The target is a DUF2934 domain-containing protein from Alphaproteobacteria.

Target sequence: MSKVIEDAKQALAHLKAGGYSLGAEWEHAHALCQDHEGEQIHDRIHALCHRIEGDIGNAAYWDRRGNQRSPEIPFEEEAALLEAQL

Starting nanobody (both chains are numbered sequentially): QVQLVESGGGLVQAGGSLRLSCAASGSISSNNLMGWYRQAPGKQRELVATITNTGSTIYADSVKGRFTISRDNAKNTVYLQMNSLKPEDTAVYYCRHVILGIVNIIQYWGQGTQVTVSS

Folding the sequences together gives this model.
């Protein structure tokens, strides 16, 4: 499993463990995505991080970088769909 | 246009079992996520379980170990096996399908099916 894929799975696991809210788990997930800027799956997870944060501007930026439109679905569903892409 | 048809709800005694099913009709080329939500009187709608097209599942903590979600991709049908039912499980259960389109996320909700668990 590549480092990109392993870290994406870990980032999603952190978001789940943190209940899709701000906190230490969120910060770990966010840092993992920062380590892989430009990788589509990480840019999409990065957008989810900023949706959780409520930073709509940053979320839209990372949605565009990740080649997706902003999902308007619950965070849990968004995370599940991202995991299915791995 | 897709329509979701739930079935399998009803009245059951505590400790009993029910199986919900929800079939999608119409043209669906793929279905990325299927699931179930529920809403009890006076409460907000809450997640019960979801399953993705790759088989990955999410369960609400309150139903883990008692409920099992599964899907039949050929029939675009999702199932919820509900065991060890409690009065607290009484709610209207809503089927949900999510499709990742090229441009948009497309979402469908069923009309709901009543599940009533008597003590």
């Amino acid at each position: 499993m590549s480092k990109v894929i392993e870290d994406a799975k870990q980032a999603l696991a952190h978001l789940k463990a943190g209940g899709y809210s701000l906190g230490a788990e969120w910060e770990h997930a966010h840092a993992l995505c920062q380590d892989h800027e430009g990788e589509q799956i990480h840019d999409r997870i990065h957008a989810l991080c900023h949706r959780i944060e409520g930073d709509i501007g940053n979320a839209a930026y990372w949605d565009r970088r990740g080649n997706q439109r902003s999902p308007e679905i619950p965070f849990e569903e968004e995370a599940a769909l991202l995991e299915a892409q791995l | 246009q897709v329509q979701l048809v739930e079935s399998g709800g009803g009245l059951v005694q505590a400790g009993g079992s029910l199986r919900l099913s929800c079939a999608a009709s119409g043209s669906i080329s793929s279905n990325n996520l299927m699931g179930w939500y529920r809403q009890a009187p006076g409460k907000q709608r809450e997640l019960v379980a979801t399953i993705t097209n790759t088989g990955s599942t999410i369960y609400a903590d309150s139903v883990k170990g008692r409920f099992t979600i599964s899907r039949d991709n050929a029939k675009n049908t999702v199932y919820l096996q509900m065991n060890s039912l409690k009065p607290e499980d009484t709610a209207v259960y809503y089927c949900r399908h999510v499709i990742l389109g090229i441009v948009n996320i497309i979402q469908y909700w069923g009309q709901g099916t009543q599940v009533t668990v008597s003590s």

Nothing here rests on measurement; every structure and every effect on binding is predicted.

The first mutant has isoleucine in place of Asn31, a binder CDR1 residue with no steady target contact. The variant is a keeper, predicted to bind far better, and becomes the current lead. Ile31 packs against target Ala84 and Gln85, probably because its branched hydrocarbon covers this helical surface better than a polar amide. Elsewhere, binder Ser56 gains a hydrogen bond to target Glu83, and binder Val98 reaches target Ile73 as binder Gln107 leaves it.

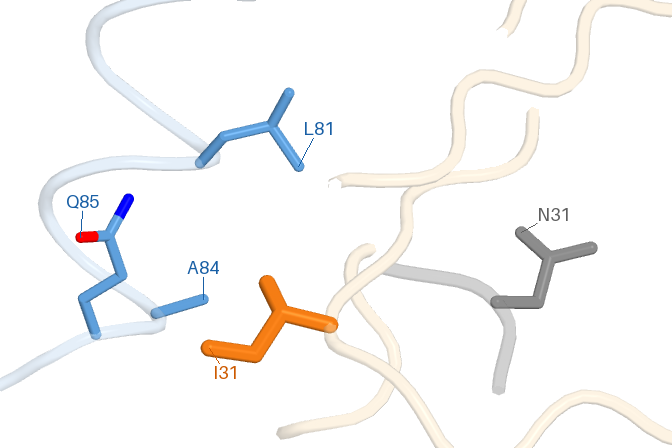
Isoleucine in place of Asn31 near target Leu81, Ala84 and Gln85, with the old binder overlaid on the new pose (old side chain gray, new orange, target blue). Here and below, any dashes link polar atoms that lie close in one sampled model; the description keeps to bonds found in a majority of the models.

Next, valine goes in place of Ser56, the CDR2 partner of target Glu83, and proline in place of CDR3 Ile102, which grazes target Arg44 and Asn67. The pair seems to hurt predicted binding and is set aside. Val56 packs on target Ala80 and Glu83 but cannot supply the hydrogen bond. That loss may be responsible, as may a loop stiffened by proline.

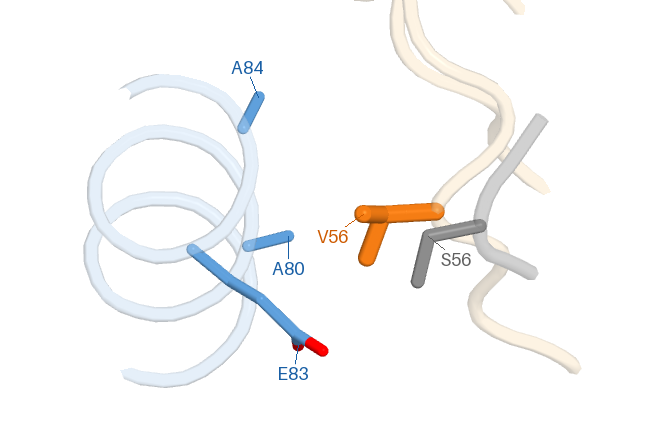
Valine in place of Ser56, with target Ala80, Glu83 and Ala84.

Another mutant has isoleucine in place of both Thr57, which lacks steady contact, and Val103, which touches target Asn67 and bonds backbone to backbone with target Arg69. It adds valine in place of Asn104, which brushes Arg69. The computed effect is neutral, and the current lead stands. Ile103 keeps the backbone bond and packs on target Gln68 and Arg69, while Val104 also meets Arg69, so the contacts shift without evident profit.

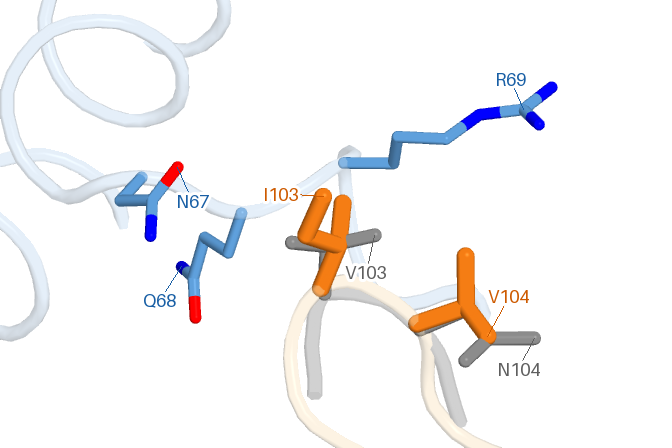
Isoleucine in place of Val103 and valine in place of Asn104, with target Asn67, Gln68 and Arg69.

Tyrosine in place of Asn32, which skims target Leu81, comes with arginine in place of CDR3 Val98, which rests on target Ile73 and Leu81. This variant is dropped, with far worse predicted binding. No reliable pose emerges. A long, charged side chain plausibly suits that hydrophobic patch poorly, though the tyrosine may contribute.

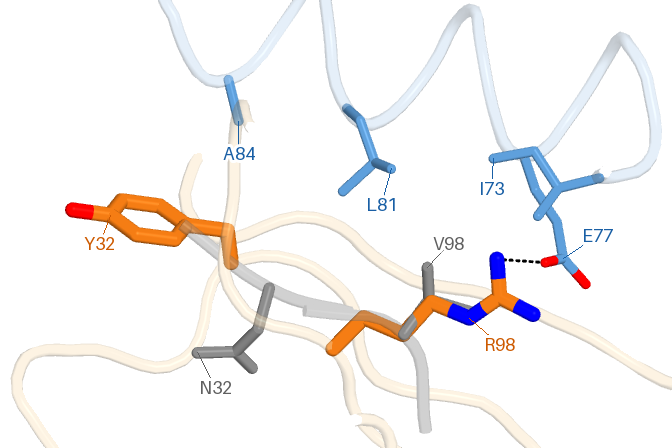
Arginine in place of Val98 and tyrosine in place of Asn32, with target Ile73, Glu77, Leu81 and Ala84.

Arginine in place of Val98 is then combined with asparagine in place of Leu33, which contacts target Glu77 and Leu81, and arginine in place of Ile105, which contacts target Pro71 and Ile73. The set seems to hurt predicted binding badly. Again the binder cannot be placed with confidence, perhaps because three hydrophobic contact residues turn polar or charged at once.

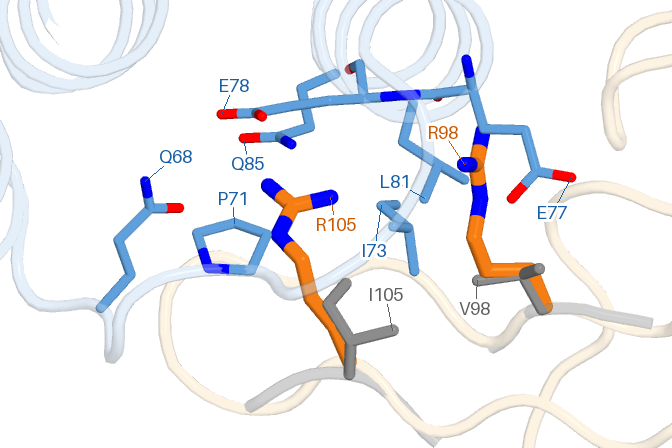
Arginines in place of Val98 and Ile105, overlaid on the earlier pose, near target Pro71, Ile73, Glu77 and Leu81.

The following mutant has phenylalanine in place of Leu33, the neighbor of target Glu77 and Leu81, and glycine in place of CDR2 Ile58, which lies against target Glu76. The computed effect is strongly unfavorable. Phe33 keeps both partners, but Gly58 loses Glu76 and only grazes target Lys16. Either the missing side chain or the bulkier ring could be the cause.

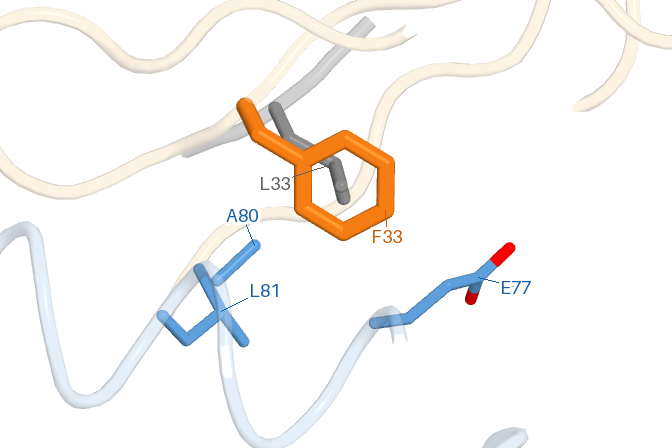
Phenylalanine in place of Leu33, with target Glu77, Ala80 and Leu81.

A single mutation puts phenylalanine in place of CDR3 Leu100, which packs on target Gln85. The variant is predicted to bind far worse and is discarded. The ring settles on target Arg44 instead, while binder Ile31 loses Gln85 and binder Val98 loses Ile73. Apparently it does not fit leucine's space and unsettles the surrounding packing.

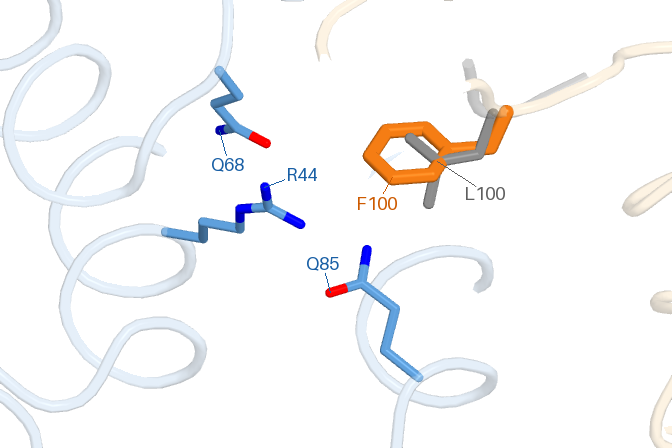
Phenylalanine in place of Leu100, with target Arg44, Gln68 and Gln85.

Leucine in place of Thr52, which touches target Ala80, joins tyrosine in place of Val98, on target Ile73 and Leu81, and glutamate in place of Val103, beside target Asn67. Together they seem very harmful to modelled binding. All three positions keep their partners, and Tyr98 adds a hydrogen bond to target Glu77. However, binder Ile31, Ser56 and Ile105 each lose a contact, suggesting that the larger side chains displace the binder.

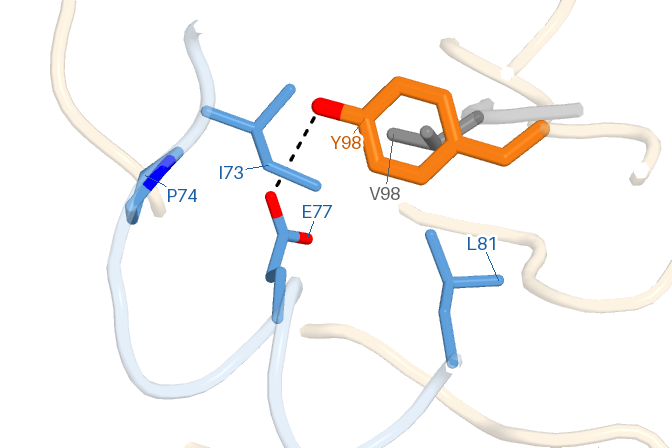
Tyrosine in place of Val98, with target Ile73, Pro74, Glu77 and Leu81.

Arginine in place of Leu33, next to target Glu77 and Leu81, is paired with tyrosine in place of CDR2 Thr54, which brushes target Ala84. The predicted effect is sharply unfavorable, and no dependable pose is found. Arginine could in principle pair with Glu77, but binder Arg96 already does, and either new side chain may be too large.

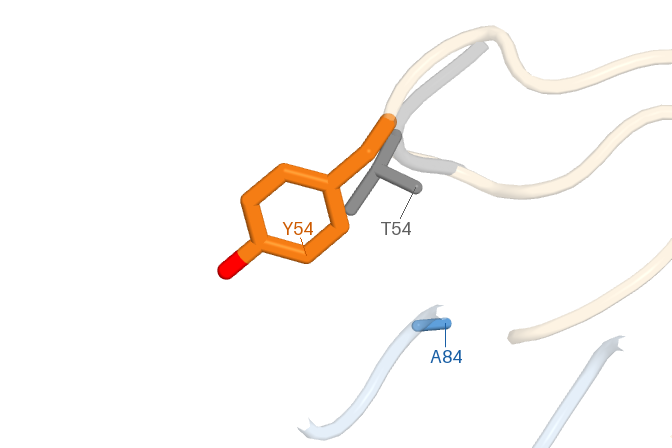
Tyrosine in place of Thr54, overlaid on the earlier pose, with target Ala84.

Asparagine in place of Thr54 alone tests the same light touch on target Ala84. The variant brings no predicted gain or loss and is not kept. Asn54 is just as marginal a contact, probably because alanine's methyl group offers an amide nothing to bond with.

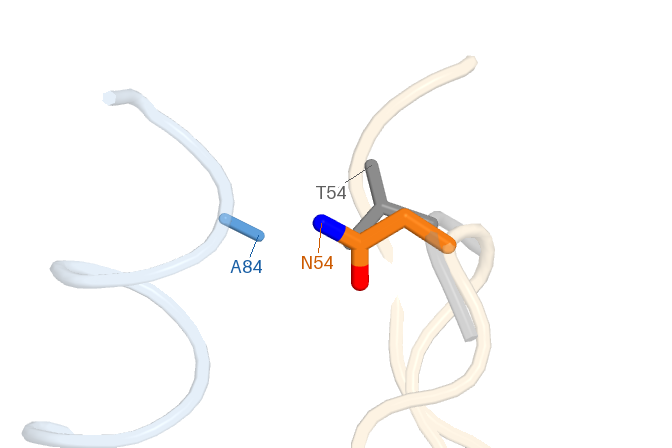
Asparagine in place of Thr54, with target Ala84.

In CDR3, isoleucine goes in place of Val103 and glycine in place of Asn104, both near target Arg69, with proline in place of Gln107, which hydrogen-bonds to the backbone of target Glu72. The combination seems to weaken predicted binding. Both backbone hydrogen bonds disappear, Ile103 only skims Arg69, and the other two lack steady contact. Glycine's flexibility and proline's constraint may together pull this stretch away from the target loop.

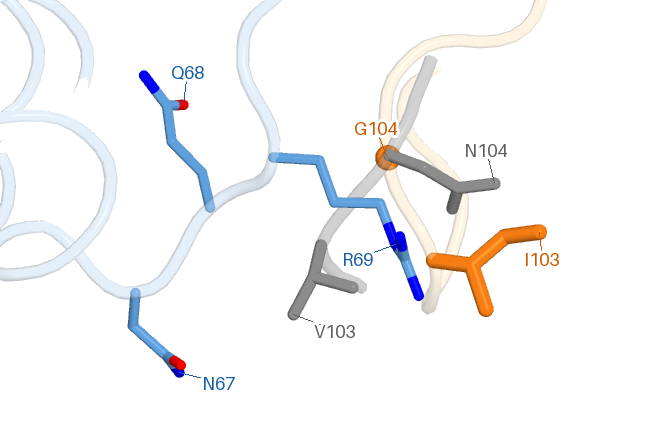
Isoleucine in place of Val103 and glycine in place of Asn104, with target Asn67, Gln68 and Arg69.

A further mutant has isoleucine in place of both Thr54, at the edge of target Ala84, and the noncontacting Thr57, plus valine in place of Ile105, on target Pro71 and Ile73. The computed effect is favorable, and this becomes the current lead. Ile54 now packs on Ala84, Val105 keeps both partners, and Ile57 stays out of contact. Hydrophobic cover for the alanine is a plausible reason, though no mutant isolates it.

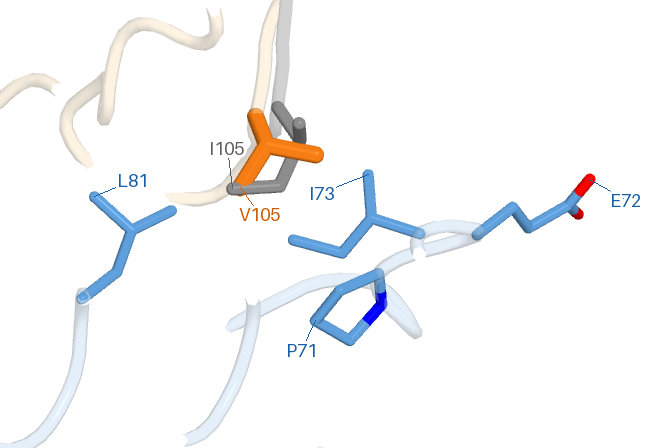
Valine in place of Ile105, with target Pro71, Glu72, Ile73 and Leu81.

Tryptophan in place of Ile54, on target Ala84, comes with histidine in place of Val103, on target Asn67. This variant is dropped, as predicted binding is far worse. Trp54 still meets Ala84 and His103 hydrogen-bonds to Asn67, but binder Tyr37 loses its bond to target Glu77, and binder Ile31 and Thr52 lose packing. The rings may shift the binder at a cost the new bonds cannot repay.

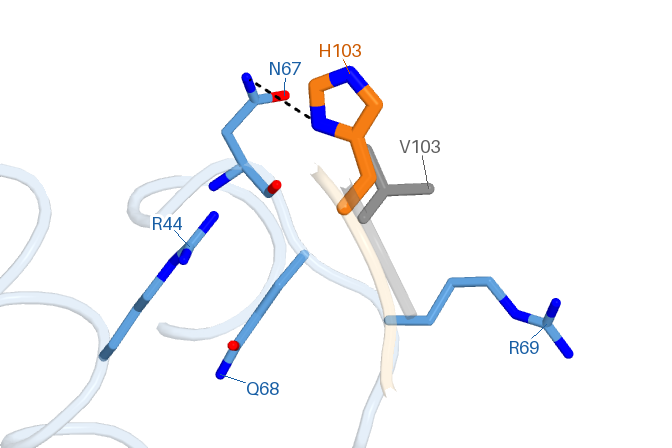
Histidine in place of Val103, with target Arg44, Asn67, Gln68 and Arg69.

Glutamine in place of Ile99, a CDR3 residue without steady contact, accompanies isoleucine in place of Val103, against target Asn67. The pair seems to help predicted binding and becomes the current lead. Ile103 packs on both Asn67 and Arg69 and keeps the backbone bond, while binder Arg96 packs on target Glu77. Gln99 makes no steady contact, yet it may matter, since earlier mutants carrying Ile103 brought no gain.

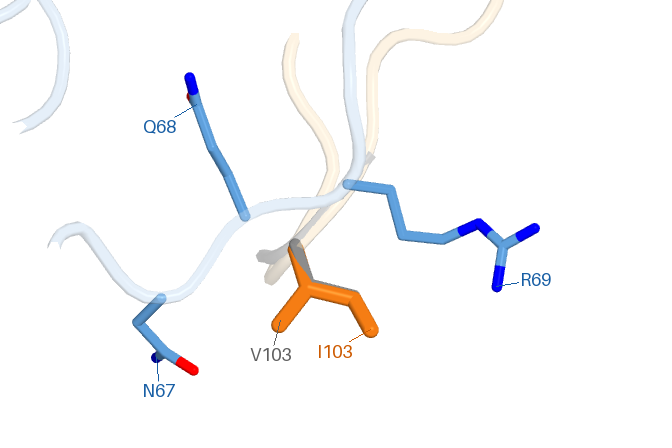
Isoleucine in place of Val103, with target Asn67, Gln68 and Arg69.

Tryptophan in place of Leu33, against target Glu77, is tried with histidine in place of Val105, against target Pro71 and Ile73. The computed effect is heavily unfavorable. The model finds no trustworthy pose, possibly because rings crowd sites that accommodate aliphatic side chains.

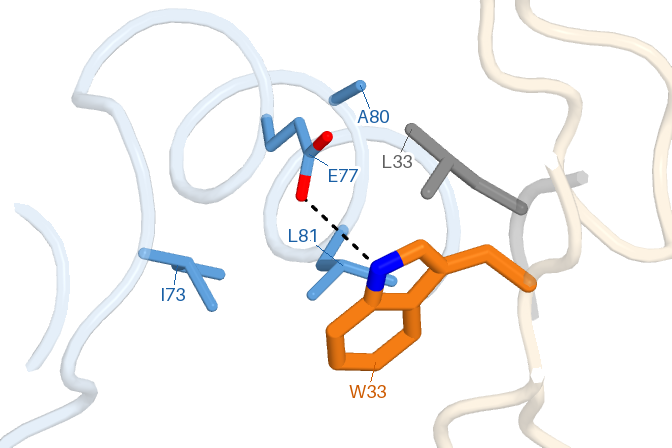
Tryptophan in place of Leu33, with target Ile73, Glu77, Ala80 and Leu81.

Another mutant has threonine in place of Ser56, bonded to target Glu83, glycine in place of Ile102, grazing target Arg44 and Asn67, and proline in place of Gln107, bonded to target Glu72. The variant shows no predicted gain or loss, so the current lead stays. Thr56 preserves the hydrogen bond and Gly102 falls out of contact. Pro107 trades its bond for packing on target Ile73, and binder Asn104 bonds to target Arg69, so gains and losses may cancel.

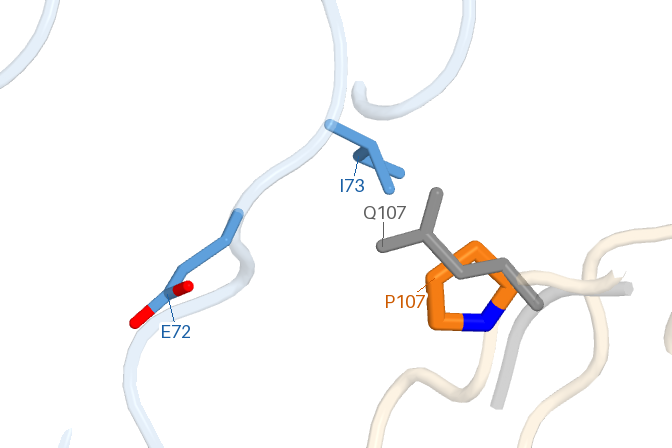
Proline in place of Gln107, with target Glu72 and Ile73.

The best design carries Ile31, Ile54, Ile57, Gln99, Ile103 and Val105. It has a confidently modelled interface and is predicted to bind far better than the starting nanobody.

Final sequence: QVQLVESGGGLVQAGGSLRLSCAASGSISSINLMGWYRQAPGKQRELVATITNIGSIIYADSVKGRFTISRDNAKNTVYLQMNSLKPEDTAVYYCRHVQLGIINVIQYWGQGTQVTVSS

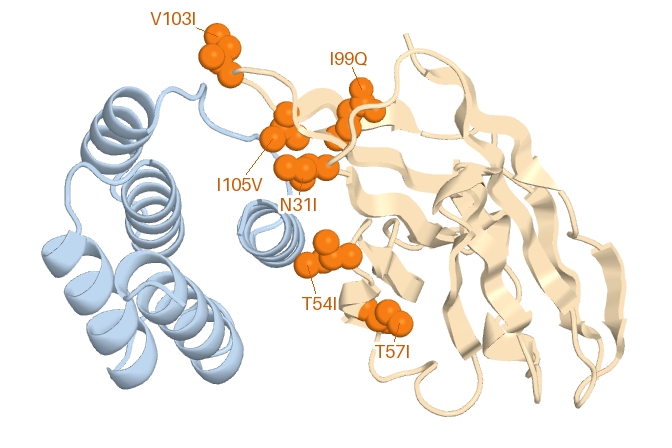
The final complex, target pale blue and binder pale orange, with side chains that differ from the start as orange spheres.

The predictions favor moderately sized aliphatic side chains along the target's helix. Binder Ile31 on Ala84 and Gln85 is the clearest gain, supported by Ile54 on Ala84, Leu100 on Gln85, Val98 on Ile73 and Leu81, Leu33 on Glu77, and Ile58 on Glu76, with the small Thr52 on Ala80. Polar anchors complete this face: binder Tyr37 and Arg96 engage target Glu77, and a hydroxyl at position 56 serves target Glu83.

Along the target loop, the models favor valine or isoleucine at binder positions 103 and 105, with the backbone bond to Arg69 intact. Gln107 bonds to target Glu72 but appears replaceable in some settings. Aromatic rings and new charges at the packing positions are best avoided: every mutant carrying one is predicted to bind far worse, even when it adds hydrogen bonds, although only phenylalanine in place of Leu100 is tested alone.